# Designing a minibinder for the bacterial ribonuclease P protein component

Target sequence: MKSFSLTKDERILKRTDFIRKSFKVKKRTFPHFSVIIKPNSLGRTRLGLAVGKNTGKAVQRNRIKRLLREFFRRSKDKFPPSRDIIIVVLKGSDPLTYRQVFEELTPLLV

Starting binder: QEEEEEDLADVLVFLLENFGGISPKDREALIEALERGDKEKFLRLAKEVFDEEDYEIIKYLANLYWNQ

Co-folded model of the target and the binder:
């Protein structure tokens, strides 16, 4: 619920004052990752990583980044073409092996 | 493994809620800027709060949202 305990009359913004654009993206959620997939017009598929500090200390965060980049590199020809693929590492992730990363994310491949 | 189309605004909120190392105050300020449609404030706050690599992802998504 709201973090302020304001009355209706104390709110500066009504529902009609919130202007959210409706723009849809494709999202797939896995046990340790959430993946956002966006078509691009570049003729190549690109990888973006968002890891956050909740996934561990810097060494562990850099390790998961390396595993995800290795997964992308090894699977490049099997991804859908012309996509921006953004992989978000979910908080609470345990250390993973390459095999675990590969098995979990293999559904992204065609 | 569930695949679905989602509003990008909701995706941005999801990222803000799942990133560690962000104070509750900073998280609320970022979400408020997003919901008020204040791109400039959103990006200014995000640059201060996120490390460079995470900020680039937030910026990429924000640009999609606001510059479609």
């Amino acid at each position: 619920m709201k973090s302020f305990s304001l009355t209706k009359d104390e709110r500066i913004l009504k529902r009609t004052d919130f202007i959210r654009k409706s723009f849809k993206v494709k999202k797939r959620t896995f046990p340790h990752f959430s993946v956002i997939i966006k078509p691009n017009s570049l003729g190549r598929t690109r990888l973006g990583l968002a890891v956050g500090k909740n996934t561990g200390k810097a060494v562990q965060r850099n390790r998961i980044k390396r595993l995800l980049r290795e997964f992308f590199r090894r699977s490049k020809d099997k991804f859908p073409p012309s996509r921006d693929i953004i992989i978000v590492v979910l908080k609470g992730s345990d250390p993973l092996t390459y095999r675990q990363v590969f098995e979990e994310l293999t559904p992204l491949l065609v | 493994q569930e695949e679905e189309e989602e509003d990008l605004a909701d995706v941005l909120v999801f990222l803000l809620e799942n990133f560690g190392g962000i104070s509750p105050k900073d998280r609320e300020a970022l979400i408020e800027a997003l919901e008020r449609g204040d791109k400039e404030k959103f990006l200014r706050l995000a640059k201060e709060v996120f490390d460079e690599e995470d900020y680039e992802i937030i910026k990429y998504l924000a640009n999609l949202y606001w510059n479609q």

All structures and binding effects described here are computed, not measured.

## Helix 4 and strand 1

Which better describes the Y60N variant: a stronger binder than the starting design, or a weaker one?

Prediction: A weaker one. Binder Tyr60, in helix 4, hydrogen-bonds to target Asp84 and rests against it and Ile86. Asparagine keeps no lasting contact, probably because it is too short. The starting design remains the incumbent, the best so far.

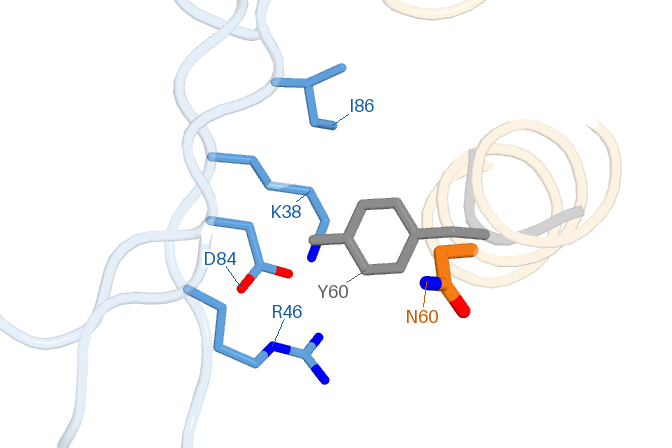
Y60N near target Asp84 and Ile86, with the old side chain gray, the new one orange and target residues blue. Only one of the repeated predictions is pictured each time, with dashes for its possible hydrogen bonds; the text follows the consensus of the predictions, so the two can differ.

How does E2F alter the way the binder recognises the target?

Prediction: Recognition is essentially unchanged. Binder Glu2, in strand 1, pairs with target Thr29 through a backbone hydrogen bond. Phenylalanine keeps that bond, and its ring adds no contact. The incumbent stays.

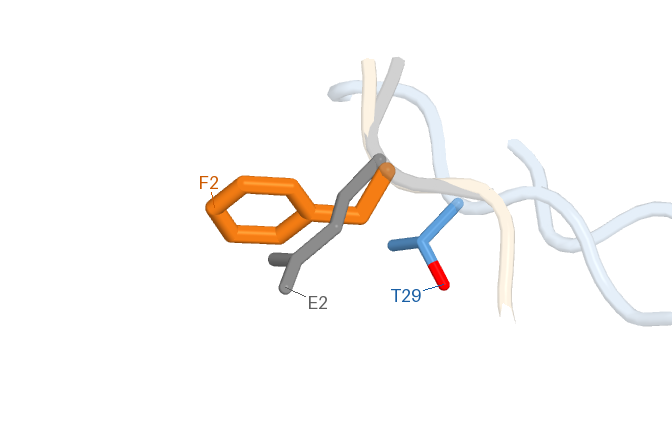
E2F beside target Thr29.

What's the effect of D54N on binding?

Prediction: Positive. Binder Asp54, in helix 4, hydrogen-bonds to the backbone of target Val51 and Gly52, while asparagine bonds only to Val51. The contacts do not explain the gain, though a neutral amide may be easier than a charge to bury against this loop. D54N is carried forward.

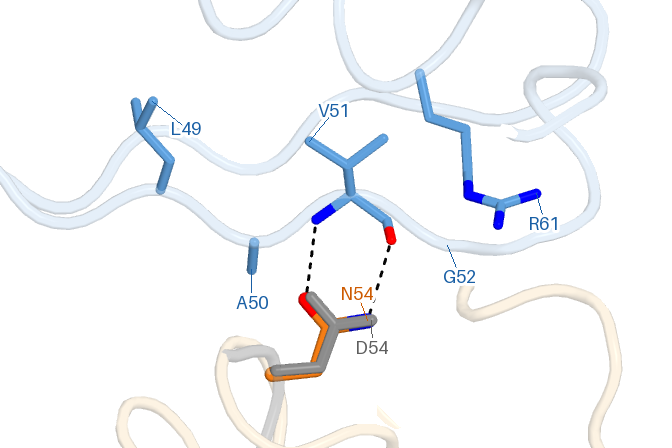
D54N near target Val51 and Gly52.

## Helices 1 and 2 and the adjoining strand

Is binding lost with F19Y?

Prediction: Yes, binding declines. Binder Phe19, in helix 1, lies against target Ala50 and Gly52, but tyrosine retains only Gly52. The added hydroxyl may push the ring off the small nonpolar surface of Ala50. Phe19 stays.

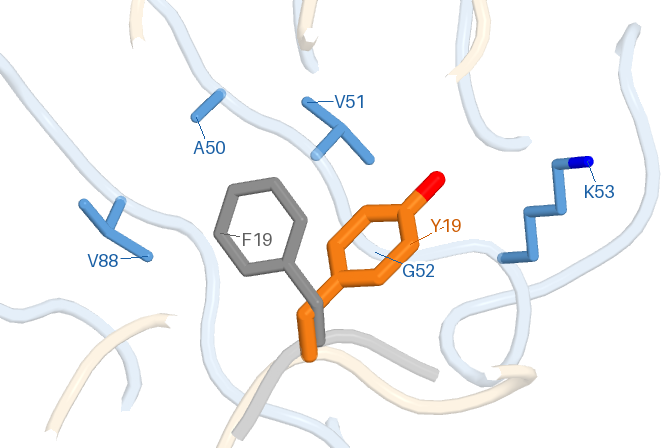
F19Y near target Ala50 and Gly52.

Tighter or looser binding after E35A?

Prediction: Neither, really. Binder Glu35, in helix 2, forms a salt bridge with target Arg20. Alanine gives this up but still meets target Phe18 and bonds to the backbone of Ile19. Binder Val13 and Leu34 also reach Phe18, perhaps compensating. The incumbent is retained.

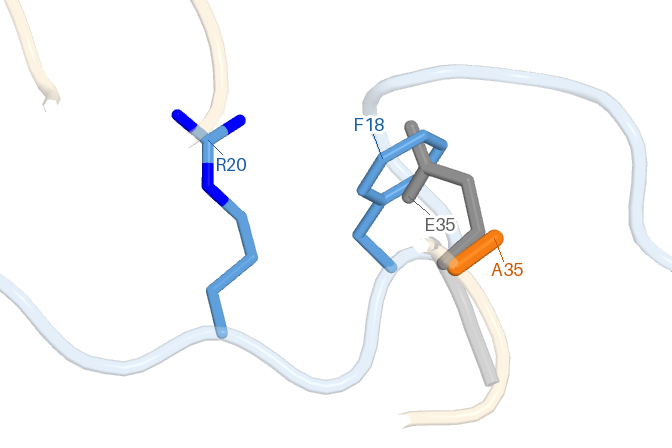
E35A near target Phe18 and Arg20.

Is the variant combining E3Y, L8D, D10E and E35Q a stronger binder than the incumbent, or a weaker one?

Prediction: A much weaker one. In the binder's strand, Tyr3 spreads across target Lys26, Lys27, Arg28, Ile37 and Leu108, but loses the salt bridge from Glu3 to Lys26. In helix 1, Asp8 puts a charge beside target Phe23 and gives up leucine's contact with Val25. Binder positions 10 and 35 both lose their salt bridges to target Arg20.

Lost charge pairs and a charge on a nonpolar patch are plausible causes, but no substitution can be singled out. None is kept.

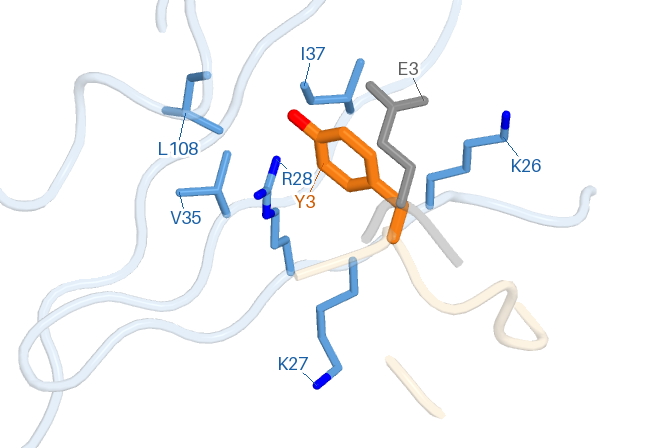
E3Y near target Lys26, Lys27, Arg28, Ile37 and Leu108.

## Along strand 1

How does E6I change recognition of the target?

Prediction: Recognition improves. Binder Glu6 bonds to the backbone of target Val25 and forms a salt bridge with Lys27. Isoleucine keeps the backbone bond and nestles against both residues, while binder Glu4 takes over the salt bridge. Isoleucine's branched side chain favors strands and offers valine a nonpolar partner, which may explain the gain. E6I joins D54N in the incumbent.

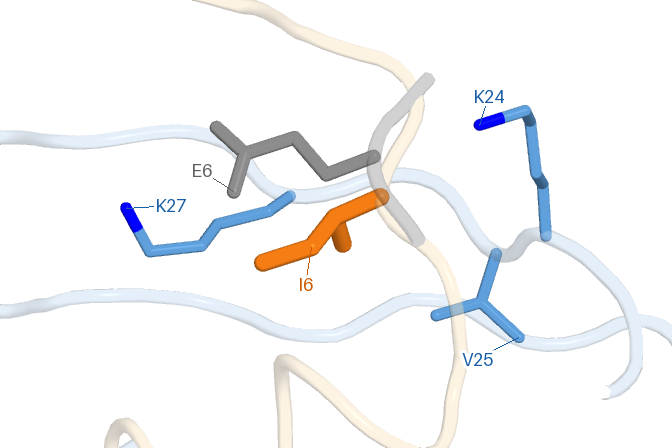
E6I near target Val25 and Lys27.

What does E5W do to binding?

Prediction: Neutral. Binder Glu5 leans on target Lys24, and the larger tryptophan extends to Val25 and Lys26 as well. Covering more of this lysine-rich stretch brings no clear benefit, so the incumbent stands.

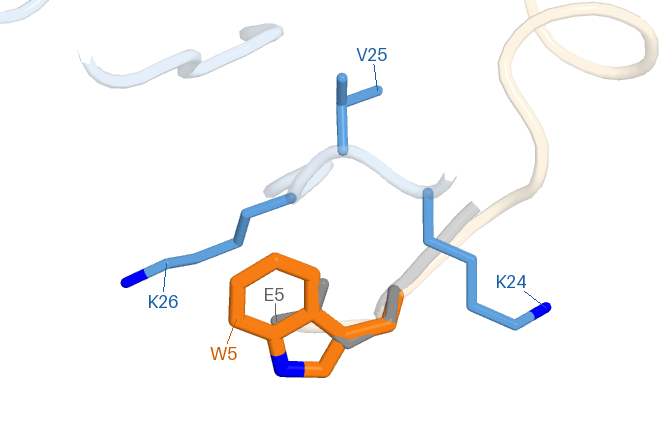
E5W beside target Lys24, Val25 and Lys26.

Is binding lost with E2Y?

Prediction: No, it's preserved. Tyrosine keeps the backbone bond that binder Glu2 makes to target Thr29 and also rests against that residue. Together with E2F, this suggests that position 2 contributes mainly through its backbone. Glu2 stays.

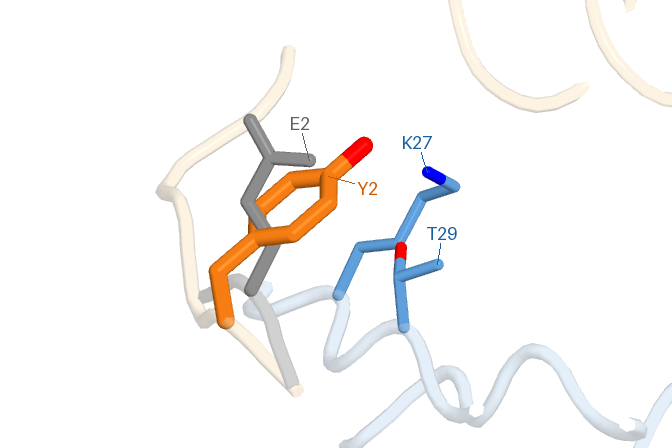
E2Y near target Lys27 and Thr29.

Tighter or looser binding after E3V, E5D, L8M and E32I together?

Prediction: About the same. Binder Val3 still touches target Arg28 but lacks glutamate's salt bridges to it and Lys26, while binder Asp5 gains one to Lys26. Met8 preserves the binder's hold on target Phe23 and reaches Val25. In helix 2, binder Glu32 only grazes target Arg15, and isoleucine finds no lasting partner. Gains and losses may cancel, and the set is not adopted.

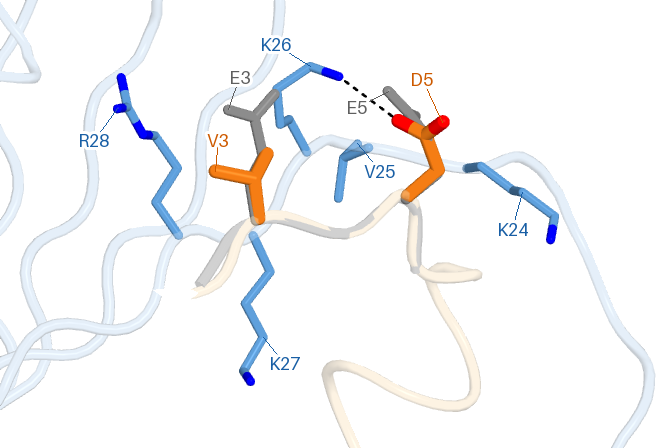
E3V and E5D along target Lys24 to Arg28.

## The face of helix 4, and the strand opposite Lys27

Does I57A make a stronger binder than the incumbent, or a weaker one?

Prediction: A weaker one. Binder Ile57, in helix 4, covers target Gly48, Leu49, Ala50 and Ile86. Alanine only brushes this patch of sheet, probably leaving a gap that the larger nonpolar side chain fills. Ile57 stays.

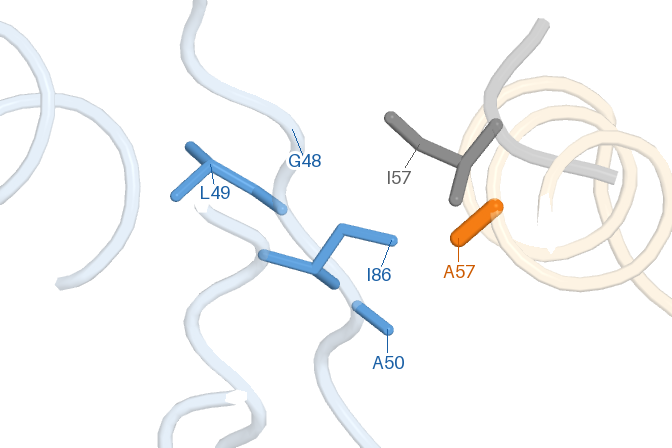
I57A over target Gly48, Leu49, Ala50 and Ile86.

How does L61K alter the way the binder recognises the target?

Prediction: Recognition worsens greatly. Binder Leu61, a helical turn beyond Ile57, sits against target Ile86. Lysine makes no stable contact, and the whole binder settles in a different orientation. A positive charge is probably costly on this nonpolar spot, especially with such a basic target. Leu61 stays.

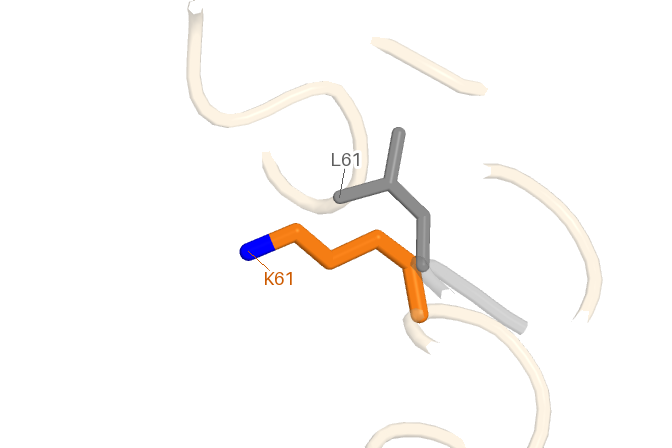
L61K, with the old binder laid onto the new pose and no target residue near enough to draw.

What's the effect of E4S on binding?

Prediction: Neutral. Binder Glu4, in the strand, holds target Lys27 by a backbone hydrogen bond and a salt bridge. Serine keeps only the backbone bond, so the salt bridge appears dispensable. The incumbent is unchanged.

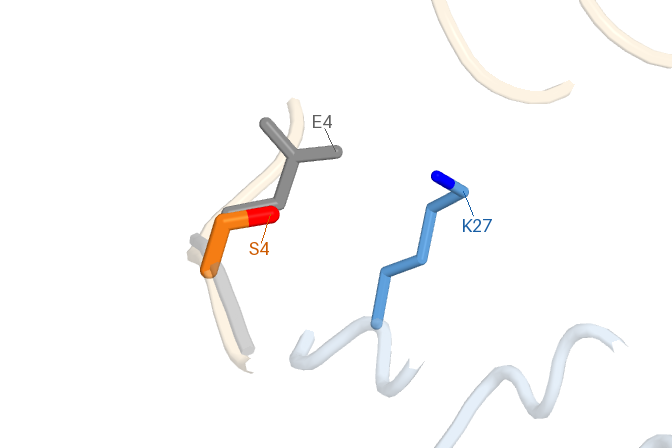
E4S beside target Lys27.

Does L64Y cost the design any binding?

Prediction: Yes, binding declines. At binder position 64 in helix 4, both leucine and tyrosine lie against target Lys38. Nearby, binder Tyr60 gains a hydrogen bond to Lys38, while binder Ile57 loses touch with target Ile86. The bulkier ring may shift the helix, though the contacts give no clear cause. Leu64 stays.

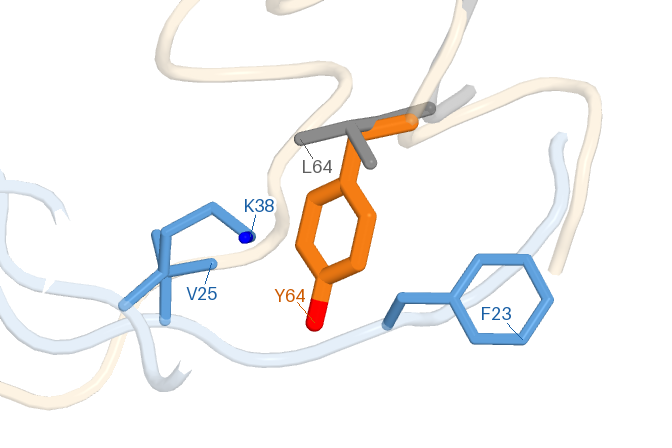
L64Y near target Phe23, Val25 and Lys38.

Tighter or looser binding after E4R?

Prediction: Looser. Arginine keeps the binder's backbone bond to target Lys27 but replaces the salt bridge with a like charge close by. Since serine is tolerated here, repulsion is a likelier cause than the missing salt bridge. Glu4 stays.

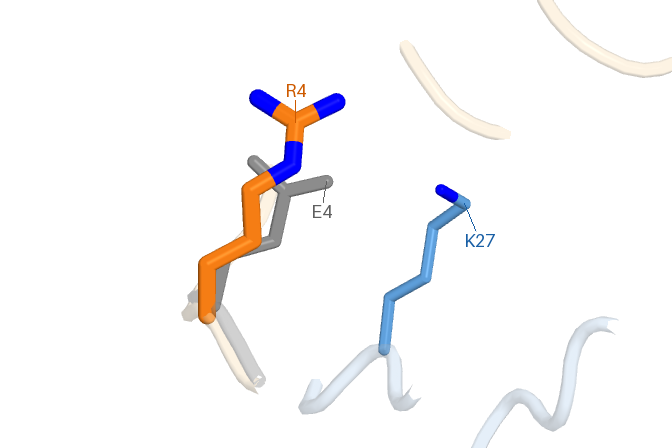
E4R beside target Lys27.

## Strand 1 and helix 1

Which better describes the variant with E5W, D7T, L15V and F19L: a stronger binder than the incumbent, or a weaker one?

Prediction: A stronger one. In the binder's strand, Trp5 again spans target Lys24 to Lys26. Thr7 rests against target Lys24, whereas Asp7 meets Lys21 and Ser22, and the backbone of binder Leu8 and Ala9 now bonds to Ser22.

In helix 1, shortening Leu15 to valine leaves only a light touch on target Val88, which binder Phe14 now reaches. Binder Leu19 keeps phenylalanine's contacts with target Ala50 and Gly52, adds Val51, and forms a backbone hydrogen bond with Lys53.

The helix may seat better against this loop. E5W alone is predicted to be neutral, but no variant isolates the other substitutions, so credit belongs to the set. All are carried forward.

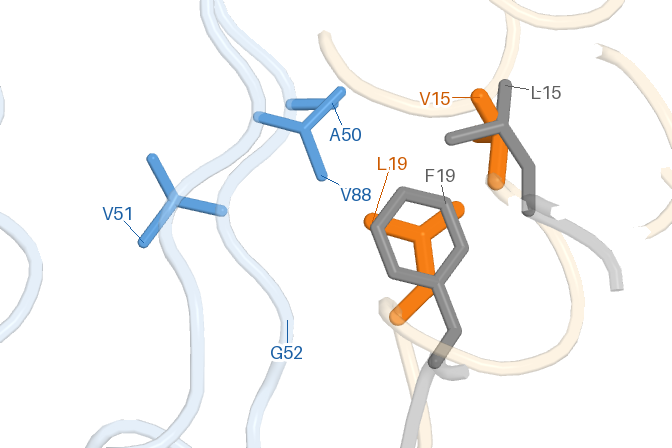
F19L and L15V near target Ala50, Val51, Gly52 and Val88.

## The complex as a whole

The best design overall carries E5W, E6I, D7T, L15V, F19L and D54N. It is predicted to bind far better than the starting design, with a confidently modelled interface.

Final binder: QEEEWITLADVLVFVLENLGGISPKDREALIEALERGDKEKFLRLAKEVFDEENYEIIKYLANLYWNQ

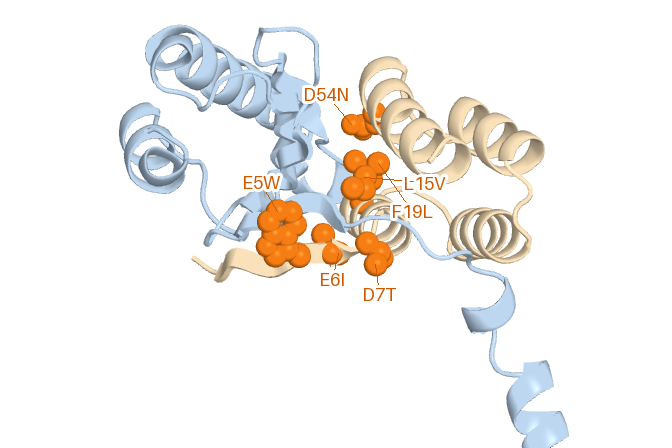
The final complex, with the target pale blue, the binder pale orange and side chains that differ from the start as orange spheres.

## What this target wants from a binder

The predictions favor a binder strand whose positions 2, 4 and 6, followed by Leu8, pair backbone to backbone with target Thr29, Lys27, Val25 and Phe23. Position 6 prefers isoleucine to glutamate, while positions 2 and 5 tolerate aromatic rings. Position 4 accepts glutamate or serine, but a positive charge is best avoided. Keeping position 8 nonpolar seems prudent, although it is changed only in combinations.

On helix 4, they favor substantial nonpolar side chains at 57 and 61 over target Gly48 to Ala50 and Ile86, a tyrosine at 60 reaching target Asp84, and leucine rather than tyrosine at 64. Avoid shrinking 57 or 60, and above all avoid lysine at 61.

Beside the target's Val51 and Gly52 loop, they favor asparagine over aspartate at binder position 54 and a purely nonpolar side chain at 19, with leucine supported only as part of a set. Individual salt bridges from binder positions 4, 6 and 35 appear expendable, so even on this basic target, well-fitted nonpolar contacts seem to count for more than any one of those charge pairs.